Researcher: The target is an acetyltransferase from Gammaproteobacteria, possibly one domain of it, and the binder is a helical miniprotein of 90 residues.

Target: MLTLQPMLPQHLEQVAELKVADDQLKFVGTIDEILVNIDDQIHPHVLVANGNVVGFFLIDTTYSLQYDFAGAHNLGLRAFFVSQQAQGKGYGKQAAACMKTYLHSSYPQFSRVYLTVNCKNPGARHCYLHGGFVDDGELYLGGAAGPQHIMHLELS

Starting binder: SRRLTRREIRRIARRLERQLEEVEEAFRRLHEATGGAAMSEEQRADYLANVRAVKQLLEDAVRDEDEAARPLRLALAYIKLFRFLHKRLQ

Where does it sit?

Modeller: Mainly its third helix lies across the target's nonpolar P9, L12, L35, V36 and I38, with the acidic D32 and D40 to either side. Residues we name from 46 upward are the binder's, and the rest are the target's. All structures and binding effects here are computed, with no experimental test.

Researcher: What do R70K and R73L do? Both arginines form salt bridges with the target's D32. R70 also hydrogen-bonds to the A16 backbone, and R73 touches V36.

Modeller: Predicted binding is greatly reduced, and no reliable pose emerges. Leucine cannot pair with an acid, and lysine offers fewer hydrogen bonds than arginine, so the hold on D32 probably suffers.

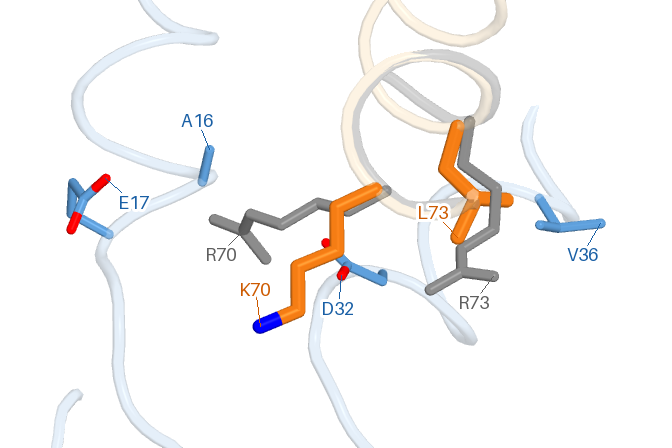
R70K and R73L overlaid on the earlier pose near D32, with old side chains gray, new ones orange and target residues blue. In every panel, a dashed line is a polar contact in that particular model; the discussion ignores those that don't recur across predictions.

Researcher: And A49R with K87R? A49 has no steady target contact, while K87 pairs with D40.

Modeller: This mutant is predicted to bind more tightly and becomes the best design so far. R87 keeps the salt bridge and R49 makes no lasting contact, so the contacts leave the gain unexplained.

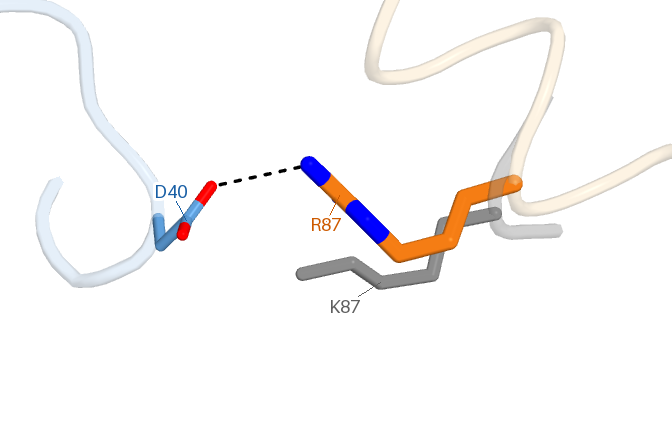
K87R beside the target's D40.

Researcher: Building on that, what about R73Y and Y78F? R73 touches D32, E33 and V36, and Y78 rests on L12.

Modeller: Predicted binding falls sharply, with the binder's placement uncertain. Losing a charge beside two acids may be responsible, though Y78 also loses its hydroxyl.

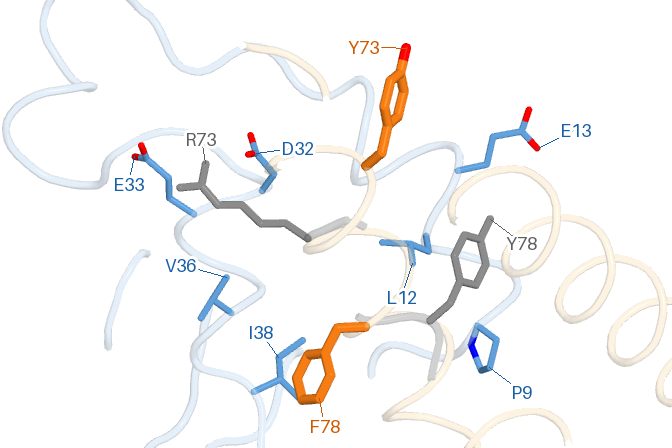
R73Y and Y78F overlaid on the earlier pose, with the target's L12, D32 and V36.

Researcher: How about L85I and R88Y? L85 lies against the target's P9, and R88 grazes L8.

Modeller: The mutant is predicted to bind far more weakly and has no dependable pose. Isoleucine branches close to the backbone and may fit P9 poorly, but the tyrosine could equally be the cause.

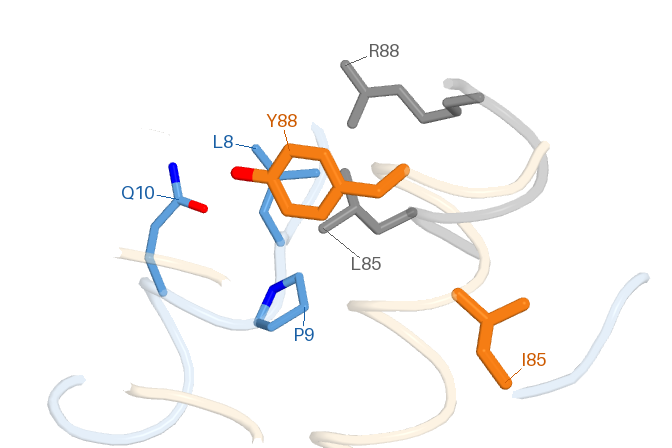
L85I and R88Y overlaid on the earlier pose near the target's L8 and P9.

Researcher: What of N50R and R73K? N50, in the second helix, brushes P9 and Q10, and R73 pairs with D32.

Modeller: Predicted binding is much reduced, leaving no trustworthy pose. Lysine keeps the charge, so either arginine's broad, flat tip matters at 73 or the long R50 is disruptive.

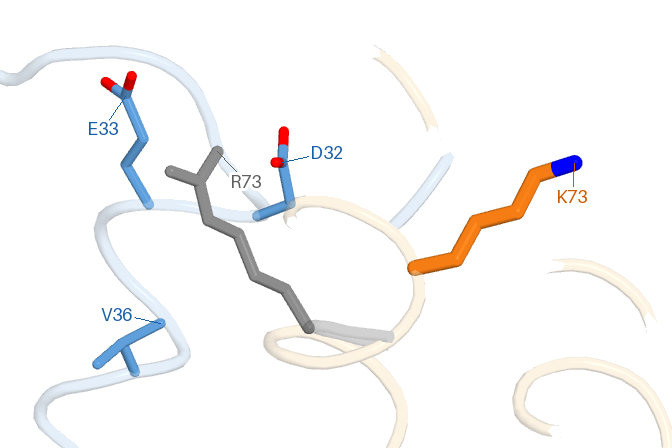
R73K overlaid on the earlier pose beside the target's D32, E33 and V36.

Researcher: Suppose R73N replaces that D32 partner, and L81I changes the leucine lying on M7, P9 and L12?

Modeller: Together they are predicted to weaken binding. I81 keeps those neighbors and N73 hydrogen-bonds to D32, but neither 73 nor R70 now forms a salt bridge there. That loss likely outweighs a new bridge from R49 to the target's E13.

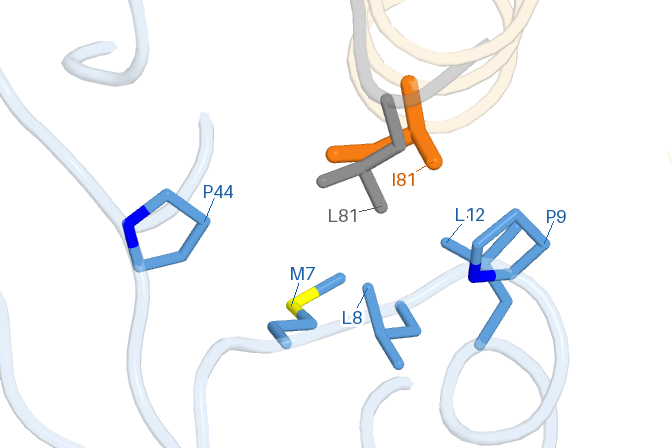
L81I among the target's M7, P9 and L12.

Researcher: And L81E with R88D, at that same leucine and the arginine skimming L8?

Modeller: There is a large drop in predicted binding, and the pose is unresolved. Burying glutamate against a nonpolar patch is probably costly, and both mutations add acid near an already acidic site.

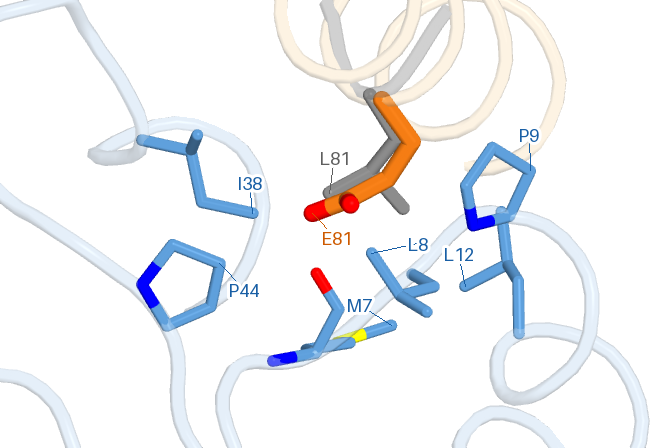
L81E overlaid on the earlier pose near the target's M7, P9 and L12.

Researcher: What happens with E65S and A77I? E65 is in a loop without steady target contact, and A77 touches L12 and L35.

Modeller: Predicted binding is improved, making this the best design so far. I77 keeps both contacts and also reaches D32 and V36, while S65 stays off the target. Isoleucine plausibly fills space that alanine leaves empty, although its effect is not isolated.

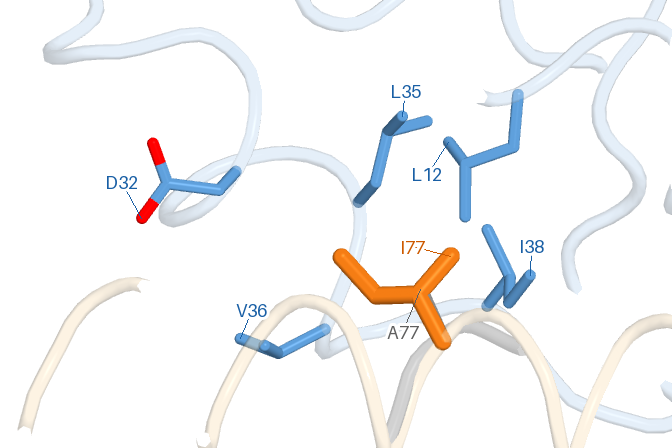
A77I among the target's L12, D32, L35 and V36.

Researcher: With those carried forward, what do N50F and Y78F do? Both old residues touch P9, and Y78 also meets L12.

Modeller: This mutant is predicted to bind much more weakly, without a credible pose. A ring at 50 may crowd P9, or the hydroxyl at 78 may be missed.

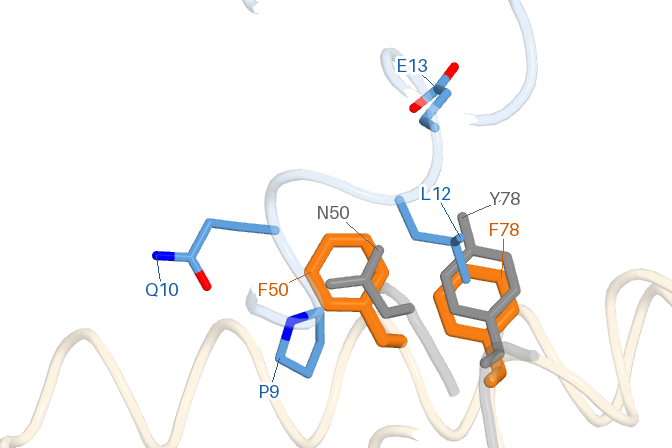
N50F and Y78F near the target's P9, Q10 and L12.

Researcher: How do L74F and L85K fare? L74 leans on D32, and L85 on P9.

Modeller: Predicted binding drops steeply. F74 lies on L12 and A16, and K85 on L8 and P9. R70 loses its hydrogen bond to A16, and both R70 and R73 lose packing against D32, suggesting that the ring displaces them. The charge at 85 may hurt too.

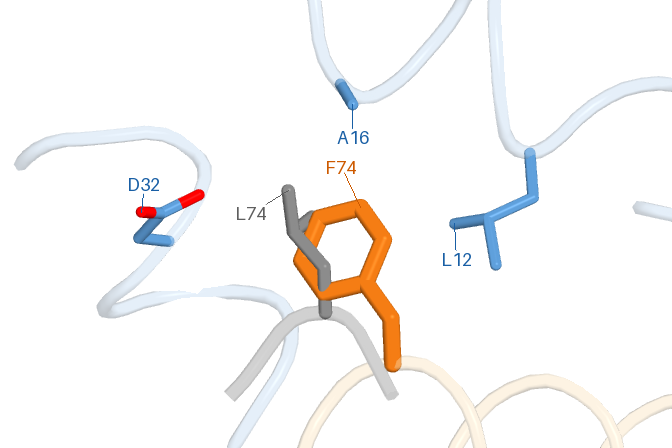
L74F near the target's L12, A16 and D32.

Researcher: What about R70H and K80E? R70 holds D32 and A16, while K80 hydrogen-bonds to the backbone at V36 and I38.

Modeller: The pair is predicted to bind far more weakly, with no settled pose. Glutamate cannot donate hydrogen bonds to backbone carbonyls, and histidine is short and mostly neutral, so both anchors are probably compromised.

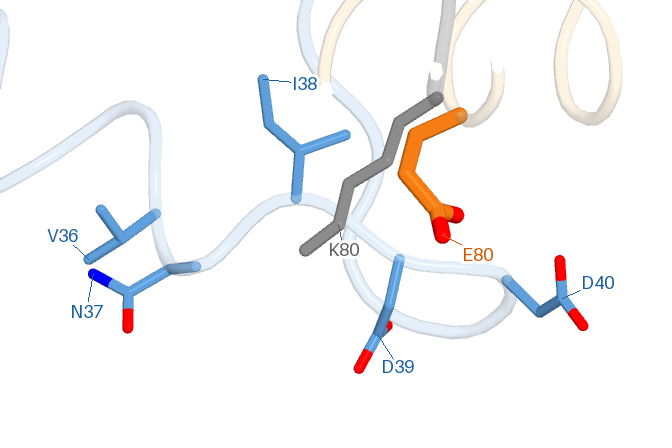
K80E beside the target's V36, I38 and D40.

Researcher: And R70E with I77K? R70 pairs with D32, and I77 nestles against L12, L35 and V36.

Modeller: Predicted binding is heavily reduced, and the model cannot place the binder reliably. E70 would likely repel D32, while K77 would bring a charge into nonpolar surroundings.

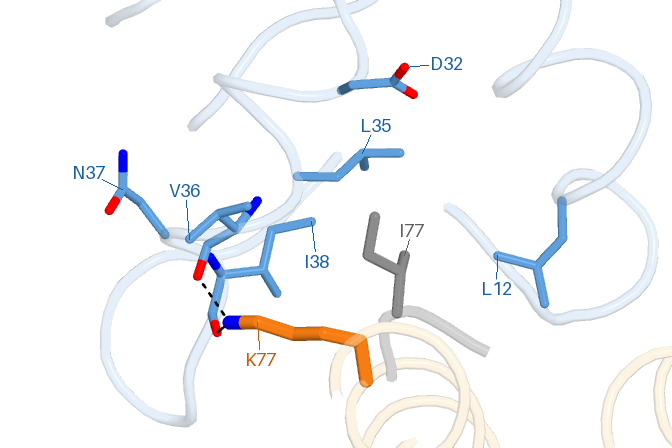
I77K among the target's L12, L35 and V36.

Researcher: F82 and L85 both cover the target's P9. What do F82L and L85Q do?

Modeller: They are predicted to weaken binding. Both new residues still touch P9, and D46 and N50 gain hydrogen bonds to Q10, but R70 loses its bond to A16. A smaller, more polar cover over the proline may seat the helix less well.

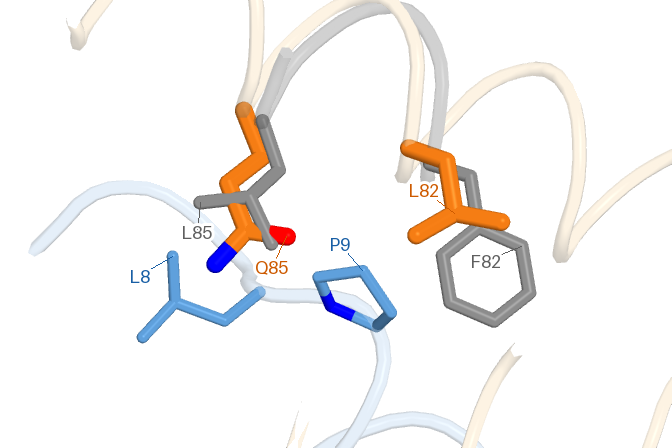
F82L and L85Q near the target's L8 and P9.

Researcher: What of Y78F with L85R? Both original residues rest on P9, with Y78 also on L12.

Modeller: Predicted binding is far weaker, and the pose is uncertain. Arginine may suit the proline patch poorly. Y78F has now appeared in three mutants with large predicted losses, which casts suspicion on it, though it always has a companion.

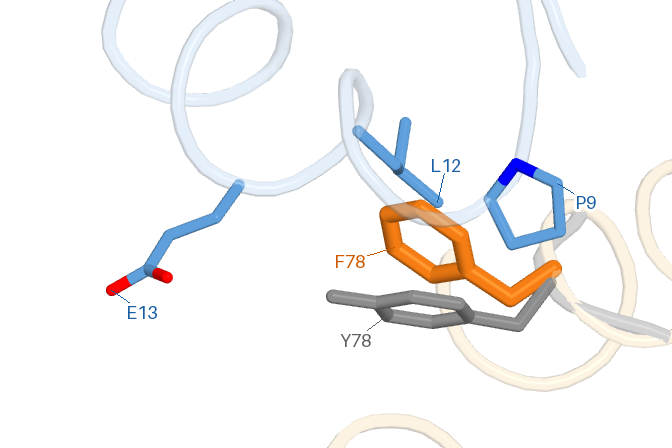
Y78F overlaid on the earlier pose near the target's P9, L12 and E13.

Researcher: How about L81Y and R87Y? L81 touches M7, L8, P9, L12 and I38, and R87 pairs with D40.

Modeller: The mutant is predicted to bind much more weakly. The binder shifts, Y81 no longer reaches I38, and Y87 lies on H43 with the D40 bridge gone. Extra bulk at 81 and the missing charge could both contribute.

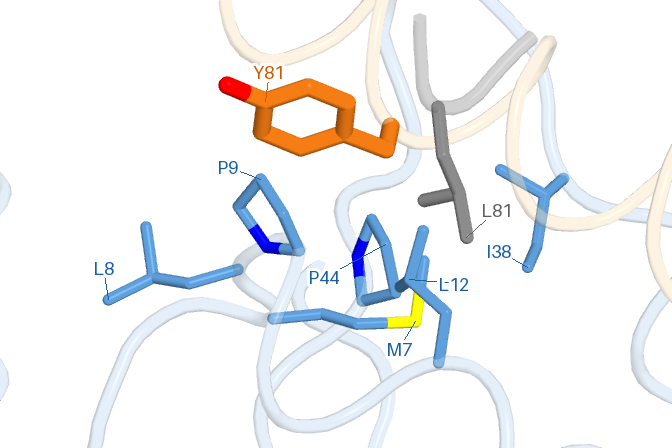
L81Y among the target's M7, P9, L12 and I38.

Researcher: And R63E with Y78K? R63 makes no steady target contact, while Y78 lies on P9 and L12.

Modeller: Predicted binding is about unchanged, so the best design so far stands. E63 stays off the target. K78 keeps both contacts, hydrogen-bonds to the P9 backbone and forms a salt bridge with E13. This suggests that a nonpolar stem with a polar tip, which phenylalanine lacks, matters more here than a ring.

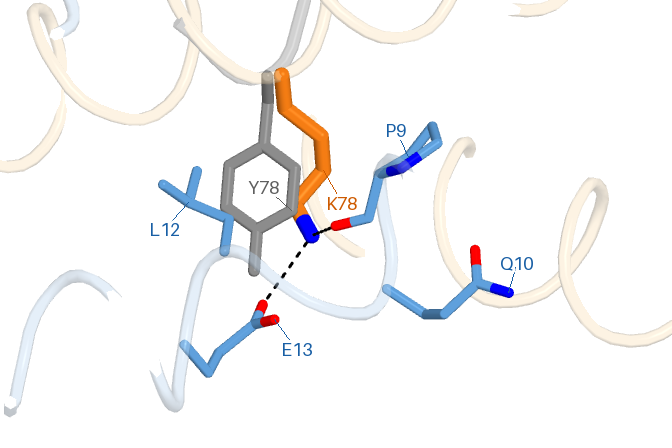
Y78K beside the target's P9, L12 and E13.

Researcher: What do F84Y and L85F do? F84 has no steady contact at this point, and L85 touches P9.

Modeller: Predicted binding is reduced. Y84 meets H43 and P44, and F85 meets L8 and P9, but R70 and L74 lose packing against D32. Bulk at one end of the helix may loosen the other.

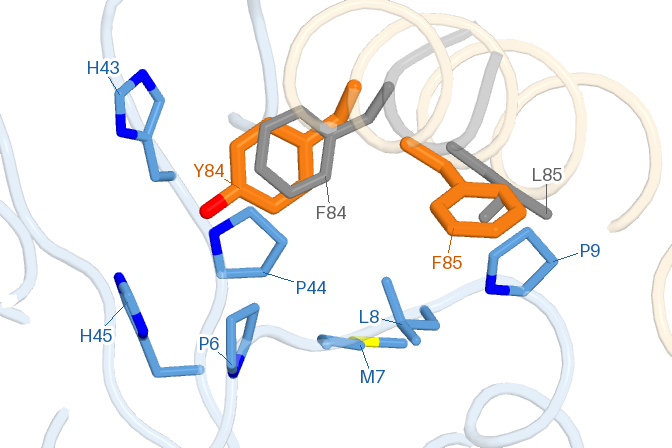
F84Y and L85F near the target's L8, P9, H43 and P44.

Researcher: Which design comes out best overall?

Modeller: The one carrying A49R, E65S, A77I and K87R, which is predicted to bind more tightly than the start and has a confidently modelled interface.

Final binder: SRRLTRREIRRIARRLERQLEEVEEAFRRLHEATGGAAMSEEQRADYLRNVRAVKQLLEDAVRDSDEAARPLRLALIYIKLFRFLHRRLQ

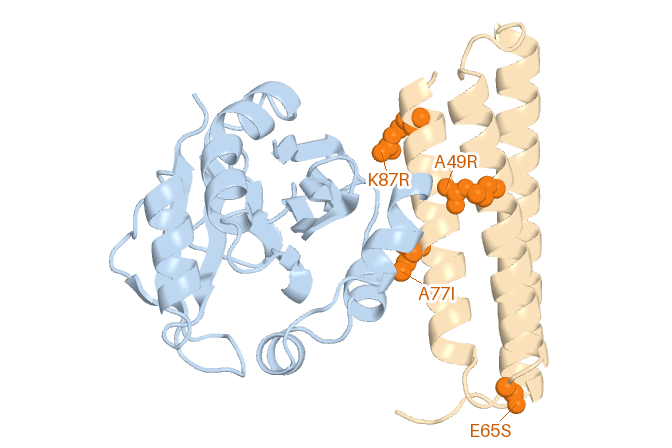
The final complex, with the target pale blue, the binder pale orange and side chains that differ from the start as orange spheres.

Researcher: So what does this target want from a binder?

Modeller: The predictions favor a helix with a nonpolar middle and positive anchors on either side. The binder's I77 and L81 fit the patch around the target's L12, while F82 and L85 cover P9. Arginines at 70 and 73 hold D32, K80 bonds to the V36 and I38 backbone, and R87 pairs with D40. Position 78 appears to accept tyrosine or lysine.

Since the mutations come in pairs, individual roles remain inferences. Still, the predictions argue against replacing the D32 arginines, putting charges at 77, 81 or 85, or placing an acid at 80. They also disfavor phenylalanine at 78 and aromatic bulk at 74, 81 or 85.